Engineer: The target is a tail protein, with this sequence: MRDDKAREVIGEALVAGLKAAGITIDIAQEGYPYKGAANKPYLEVSFSVESTSSQSLGDAGNRSFVRDGVFHVNVYTPFTAGSSAMTAHIYALAVRDIFEGKHFDKDLWFWECKASPAGSNGNYNVAYANCAFRFQEIK

The starting design is a 69-residue minibinder: HLTAEERARAEAERRAREIAARLGATYEIVGSRVDPLPDGRSRASYYVLFEKDTIIYMRISVEFDPDDN

Here is the predicted structure of the unmutated complex.
């Protein structure tokens, strides 16, 4: 799969996993301003694809390119909406659990998934989850 | 006849409709950009707002050859 497809697969898995966990929350994307209601919990998702870690030998169309990346989810819970720092951490743990030890087909793997509280930022408690992922492109 | 970039947008809209159907949501493309890639291809990125009970932003990207018109 390509880098852009890997991001879509991860994004959809995040939405599906949060729904399965009974979590209803707005999801922002890094690089586009979040315009949701004030005093609501929300997530912010970002991705980086850092390198190609290996390439198999072969002709065009039969070469395997293994690529590594990290996705990061910030969780923001407002001080004033009955949310707490514990709520932010619980949501970050739920995100970690969606991906930890998973592979979604033969071409996408996750590892080193973690979740942690991260203090506060403005009027929000902050936590995060992040996971390393690896995907394969044949071309 | 569509350009390579116009075909890329059509593909992104197709993927957005499929995602919206799976979510039971409406969708709207709220922003876009095109970036060059090192191999001479281009990446069109579309910021898509999905809405049902909550708002969900996703980025849908399509790589294309800008010379394949």

Where do the two meet?

Analyst: Every structure and outcome here is a model's prediction, not an experimental measurement. The target site combines a helix, running through D4, R7, E8, G11, E12 and V15, with a loop and strand stretch from T24 to Y32. The binder's third strand pairs with that stretch through backbone hydrogen bonds to target I27. Its first helix faces the target helix, and its second strand reaches toward target Y32.

Engineer: If the binder adopts I19K/T54I, is the pair worth keeping?

Analyst: No, predicted binding declines. Binder I19, in the first helix, originally rests against target E12, and loop residue T54 against target T24, I25 and D26. The mutant has no reliable placement on the target, so contacts cannot tell us which mutation is responsible. The starting design remains the running best.

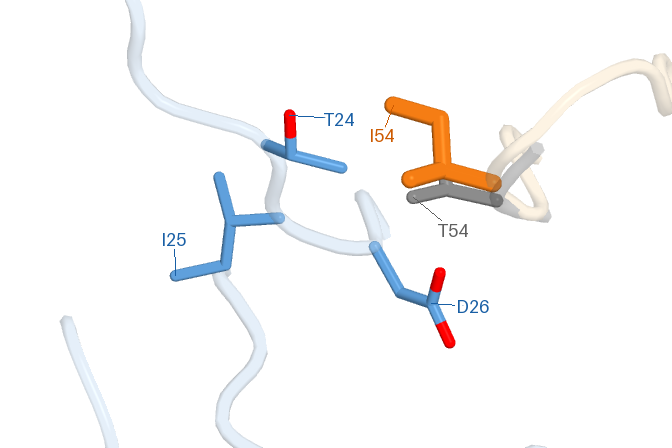
T54I beside target T24, I25 and D26, with the old side chain gray, the new one orange and target residues blue. Only one of the repeated predictions is pictured each time, with dashes for its possible hydrogen bonds; the text counts only contacts that most of the models share.

Engineer: Would you expect Y57I to loosen the binder's hold?

Analyst: No, the modelled hold tightens, and this becomes the running best. Position 57, on the third strand, keeps its backbone bond to target I27 and its contact with Y32, while trading target A28 and Y34 for Q29. Binder I55 also loses its packing against target D26 and Y34. Isoleucine favors strand geometry, so it may support the pairing better, though the contacts alone don't explain the gain.

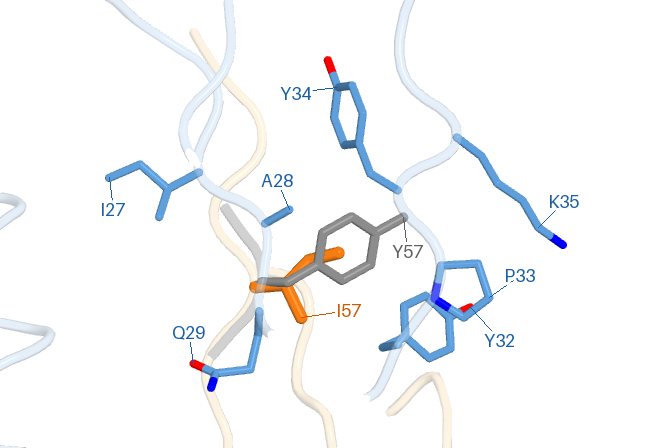
Y57I with target I27, A28, Q29, Y32 and Y34.

Engineer: Relative to the running best, should R41Y/R59Y raise or lower binding?

Analyst: Lower it, the prediction says, so both arginines stay. Binder R41, on the second strand, sits near target R2, while R59, on the third, sits near target R7 and touches Q29. The tyrosines remove those like-charge pairings, but Y41 finds no lasting partner and Y59 leaves target Q29 to lean on R7. Binder M58 and I60 also lose target E8, which may outweigh any electrostatic relief.

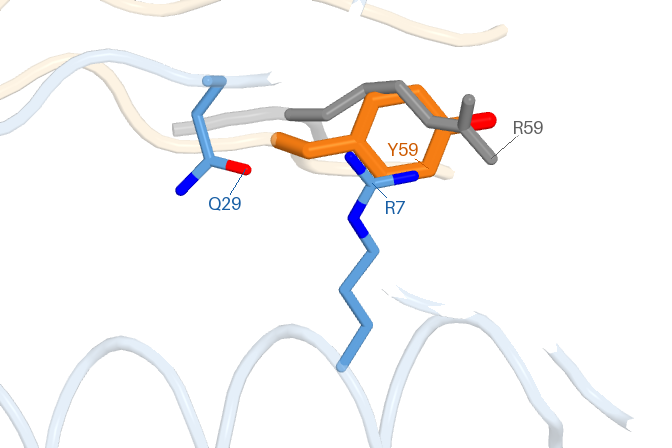
R59Y with target R7 and Q29.

Engineer: Would T54I/I56F be worth keeping for binding?

Analyst: Yes, computed binding improves, and both carry forward. Binder I54 keeps target T24 and I25 but lets go of D26. On the third strand, F56 covers target V15 and I27 as isoleucine does, and also reaches G11. Glycine has no side chain, so it plausibly leaves room on the helix for a ring. Binder I19 gains target E8, and binder I55 packs against D26 again. Neither mutation can take sole credit.

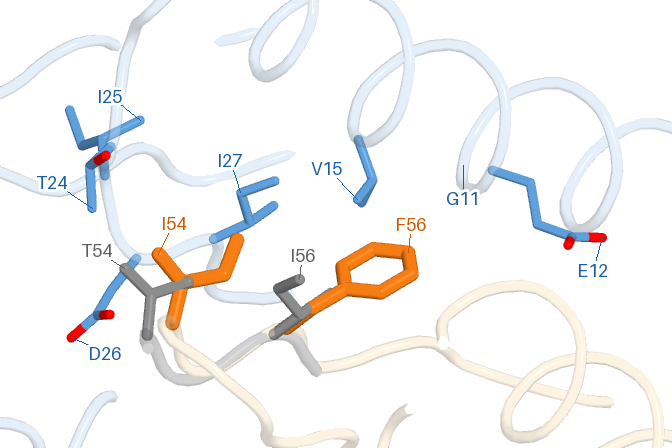
T54I/I56F with target G11, V15, T24, I25, D26 and I27.

Engineer: Is R22Q/F56L likely to loosen the hold?

Analyst: Yes, the predicted hold loosens greatly, and the pair is dropped. Binder R22, in the first helix, forms a salt bridge with target E12, though it also lies near K5. Glutamine gives up that charge, while leucine replaces the ring lying over target G11, V15 and I27. Either loss could matter, but this design yields no trustworthy bound arrangement to inspect.

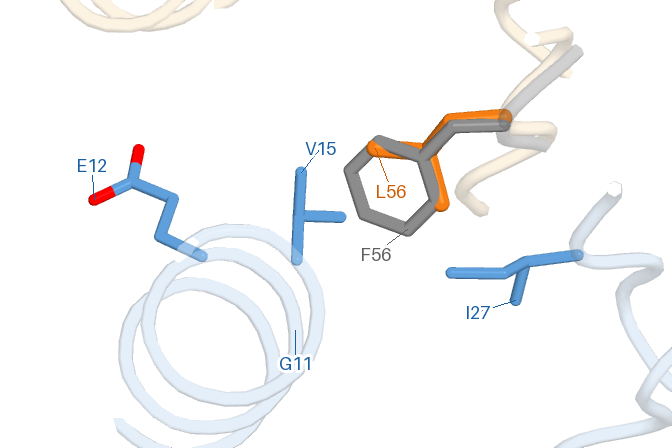
F56L with target G11, E12, V15 and I27.

Engineer: Would R59V be expected to raise or lower binding?

Analyst: Neither; predicted binding is about the same, so R59 stays. Valine retains the contact with target Q29 and removes the positive charge near target R7. Relieving that repulsion is apparently not enough by itself.

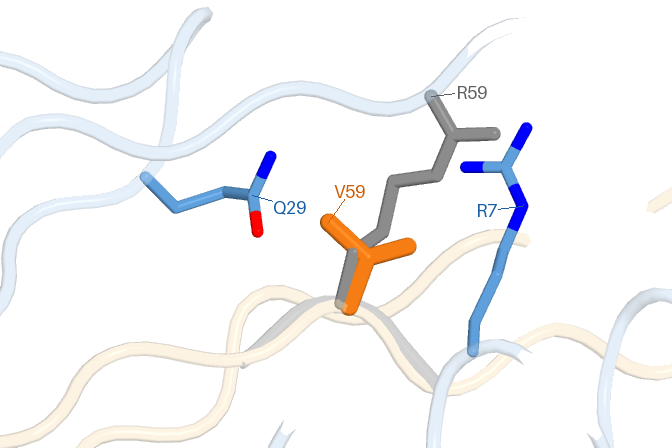
R59V with target R7 and Q29.

Engineer: If Y47K is adopted, does it earn its place?

Analyst: No, modelled binding declines sharply, and tyrosine stays. Binder Y47, on the second strand, lies across target Q29, G31 and Y32. With lysine there, the complex is too uncertain to assign contacts. A flexible, charged chain is probably a poor substitute for a broad ring against this glycine and its aromatic neighbor.

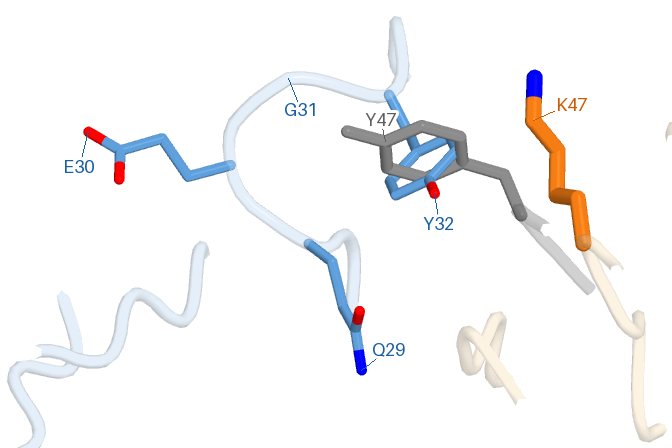
Y47K with target Q29, E30, G31 and Y32.

Engineer: Would you expect Y47L/F56L to weaken the grip?

Analyst: Yes, by a wide margin in the prediction, so the running best stands. The binder loses both the ring over target Q29, G31 and Y32 and the ring over target G11, V15 and I27, and no dependable docking emerges. Leucine is still hydrophobic, which suggests that size or shape matters at one or both positions.

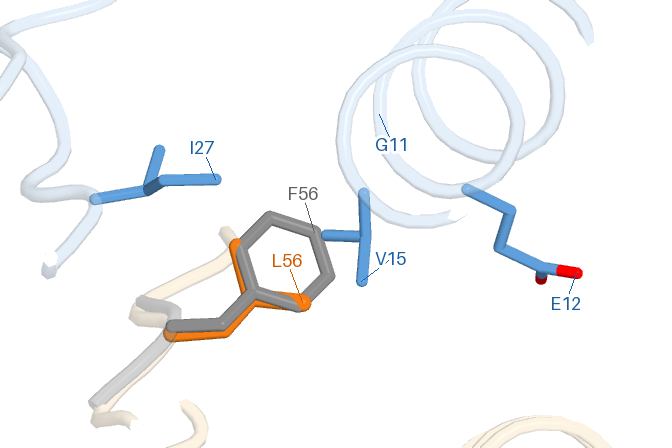
F56L with target G11, E12, V15 and I27.

Engineer: Against the running best, does D39N/R59M raise or lower expected binding?

Analyst: It most likely raises it, and this is the new running best. Binder loop position 39 has no stable target contact as either residue. M59 keeps target Q29 without placing a charge near R7, although binder R43 now approaches the like-charged target R2. Valine offers the same relief at 59 without a gain, so methionine's longer reach or an indirect effect of D39N may be responsible.

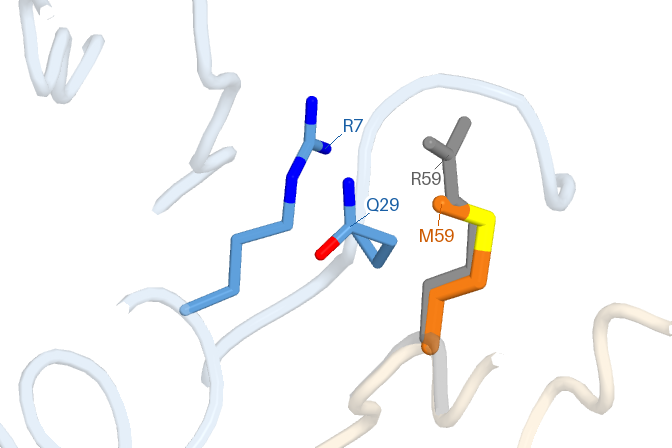
R59M with target R7 and Q29.

Engineer: Is R15K worth adopting for binding purposes?

Analyst: Not especially; computed binding barely changes, and R15 stays. From the binder's first helix, arginine forms salt bridges with target D4 and E8. Lysine keeps only E8, and binder I60 loses its contact with that same glutamate. The bridge to D4 seems dispensable in this setting.

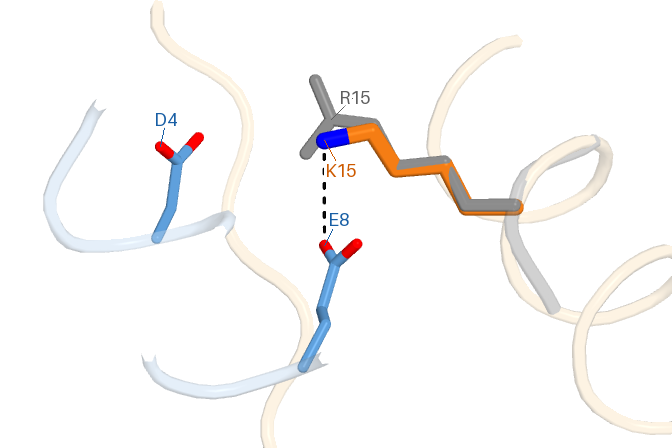
R15K with target D4 and E8.

Engineer: Would K52M loosen the hold on the target?

Analyst: No, it is predicted to tighten it, and M52 joins the running best. Lysine in this binder loop has no consistent target partner, and methionine only grazes target V15. Binder R43 also comes near the like-charged target R7. A nonpolar side chain may suit the edge of the V15 patch, but so faint a contact explains little.

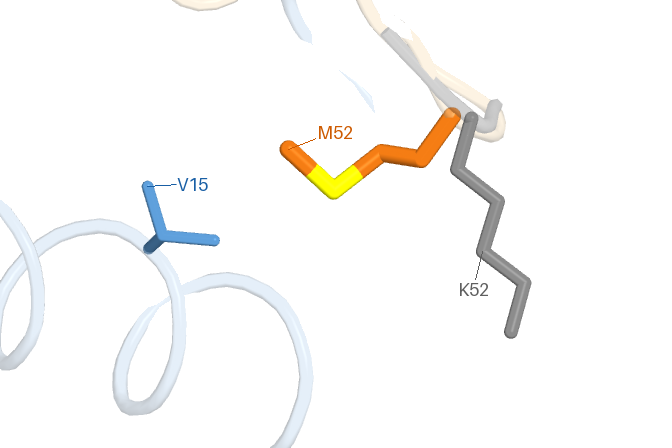
K52M with target V15.

Engineer: Which way would F56H be expected to move binding?

Analyst: Down, most likely, so F56 stays. Histidine still meets target V15 and I27 but no longer reaches G11. Because this mutation comes alone, it shows that position 56 matters to the prediction. A smaller, more polar ring presumably covers this nonpolar surface less well.

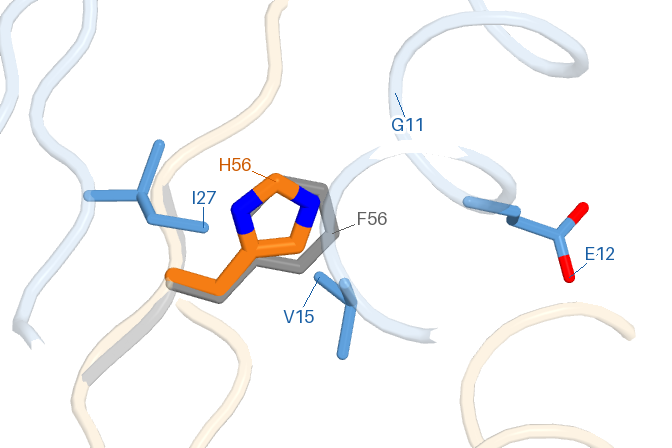
F56H with target G11, E12, V15 and I27.

Engineer: If the binder takes R14A/I55S, is that worth keeping?

Analyst: No, predicted binding falls steeply, and neither is kept. Binder position 14, in the first helix, has no persistent target contact before or after. On the third strand, S55 preserves the backbone's hydrogen bonds to target D26 and I27 but loses isoleucine's packing against D26. Binder F56 also loses target G11, and binder L23 replaces I19 against target E12. Backbone pairing alone looks insufficient, though R14A may contribute indirectly.

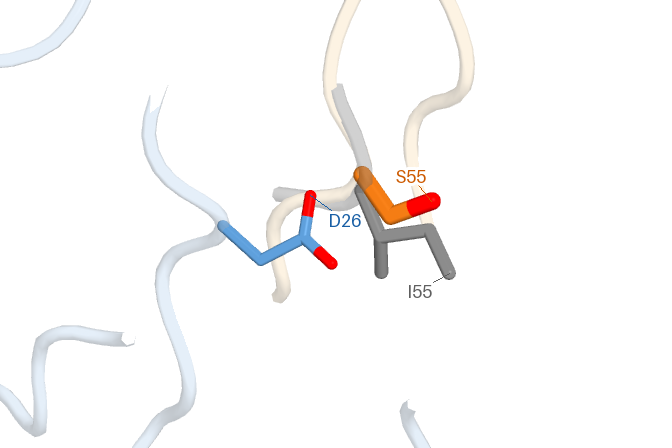
I55S with target D26.

Engineer: Do you expect R22E/F56V to loosen the hold?

Analyst: Yes, the modelled hold loosens, and the running best is unchanged. Reversing the charge at binder position 22 turns a salt bridge with target E12 into a pairing of negative charges. V56 retains target V15 and I27 but falls short of G11, and binder I55 stops packing against target D26. Both repulsion and reduced coverage are plausible causes.

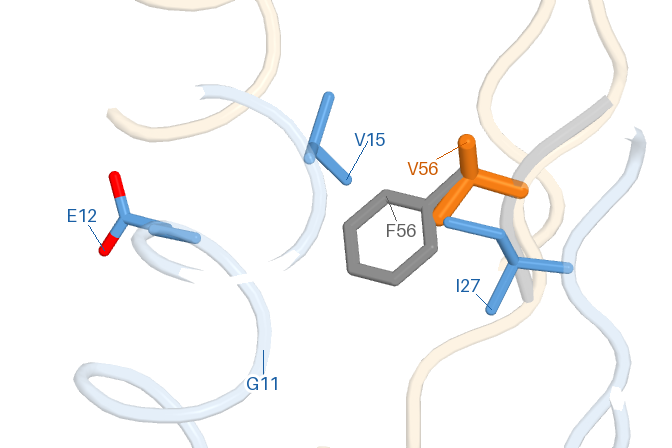
F56V with target G11, E12, V15 and I27.

Engineer: Relative to the running best, would Y47N raise or lower binding?

Analyst: It is expected to lower it, so Y47 remains. Asparagine touches target Y32 but gives up Q29 and G31. Binder M59 loses target Q29 too, while binder R43 is no longer near target R7. The short amide seems unable to span the surface that tyrosine covers.

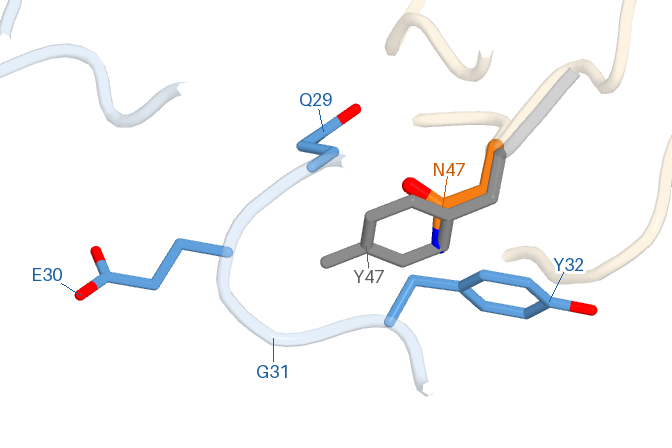
Y47N with target Q29, E30, G31 and Y32.

Engineer: Would I19H be a mutation worth keeping?

Analyst: Not especially; predicted binding hardly moves, and I19 stays. Histidine preserves isoleucine's packing against target E8 and E12 and adds hydrogen bonds to both, while binder R22 gains packing against E12. The new bonds may only repay the cost of taking polar groups away from water.

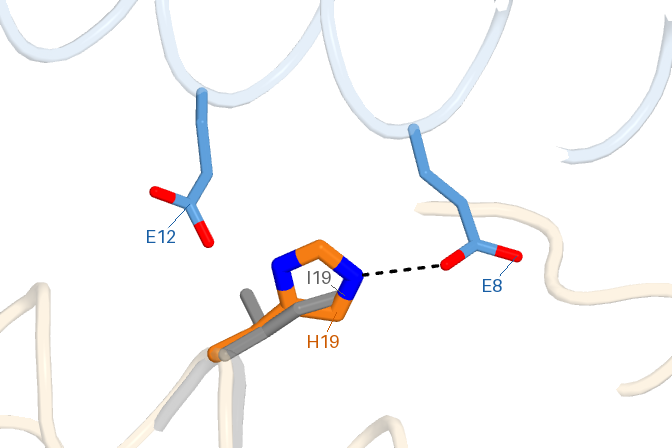
I19H with target E8 and E12.

Engineer: Would you expect I55N/M58N to loosen the binder's grip?

Analyst: Yes, the computed grip is far weaker, and both are dropped. N55 keeps the backbone's bonds to target D26 and I27 but loses the packing against D26. Further along the third strand, M58 lies against target E8 and G11, whereas N58 hydrogen bonds to the E8 backbone and to target Q29. Binder R15 loses its bridge to target D4 and binder L23 leaves target V15, though binder S61 picks up D4. The polar bonds apparently cannot make up for the lost packing, but the two mutations' shares are unknown.

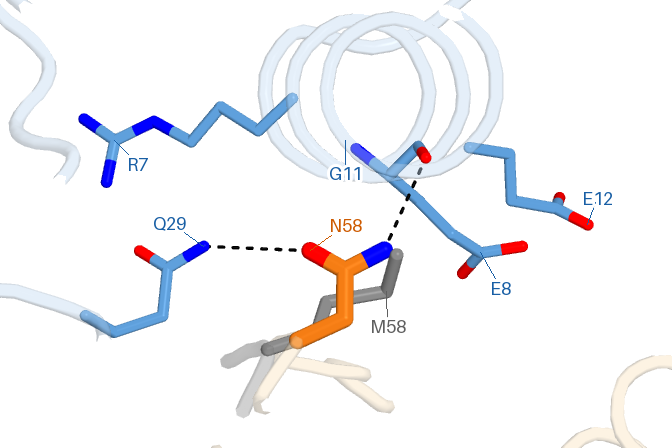
M58N with target R7, E8, G11, E12 and Q29.

Engineer: Which design is best overall?

Analyst: The one carrying D39N/K52M/T54I/I56F/Y57I/R59M. Its predicted binding is far better than the starting design's, and its interface is modelled with confidence.

Its sequence is: HLTAEERARAEAERRAREIAARLGATYEIVGSRVDPLPNGRSRASYYVLFEMDIIFIMMISVEFDPDDN

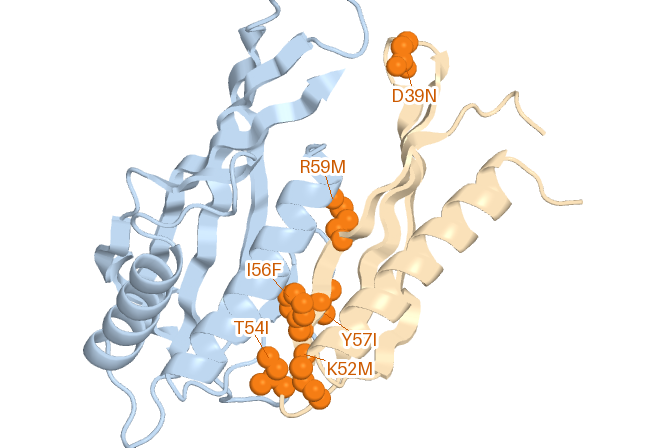
The whole final complex, with the target pale blue, the binder pale orange and side chains that differ from the start as orange spheres.

Engineer: What does this target want from a binder?

Analyst: The predictions favor a strand that pairs with target I27 through the backbones of binder positions 55 and 57, surrounded by nonpolar side chains. The clearest preferences are tyrosine at 47 across target Q29, G31 and Y32, phenylalanine at 56 over target G11, V15 and I27, isoleucine over tyrosine at 57, and methionine over lysine at 52. Binder I54, I55, M58 and M59 fit the same picture, though their support comes from paired mutations.

On the binder helix, the favored design keeps positive residues at 15 and 22, facing target E8 and E12. Lysine is tolerated at 15, and histidine at 19. The predictions argue against replacing the rings at 47 and 56 with smaller or charged side chains and, less directly, against removing the positive charge at 22 or exchanging the packing at 55 and 58 for short polar groups.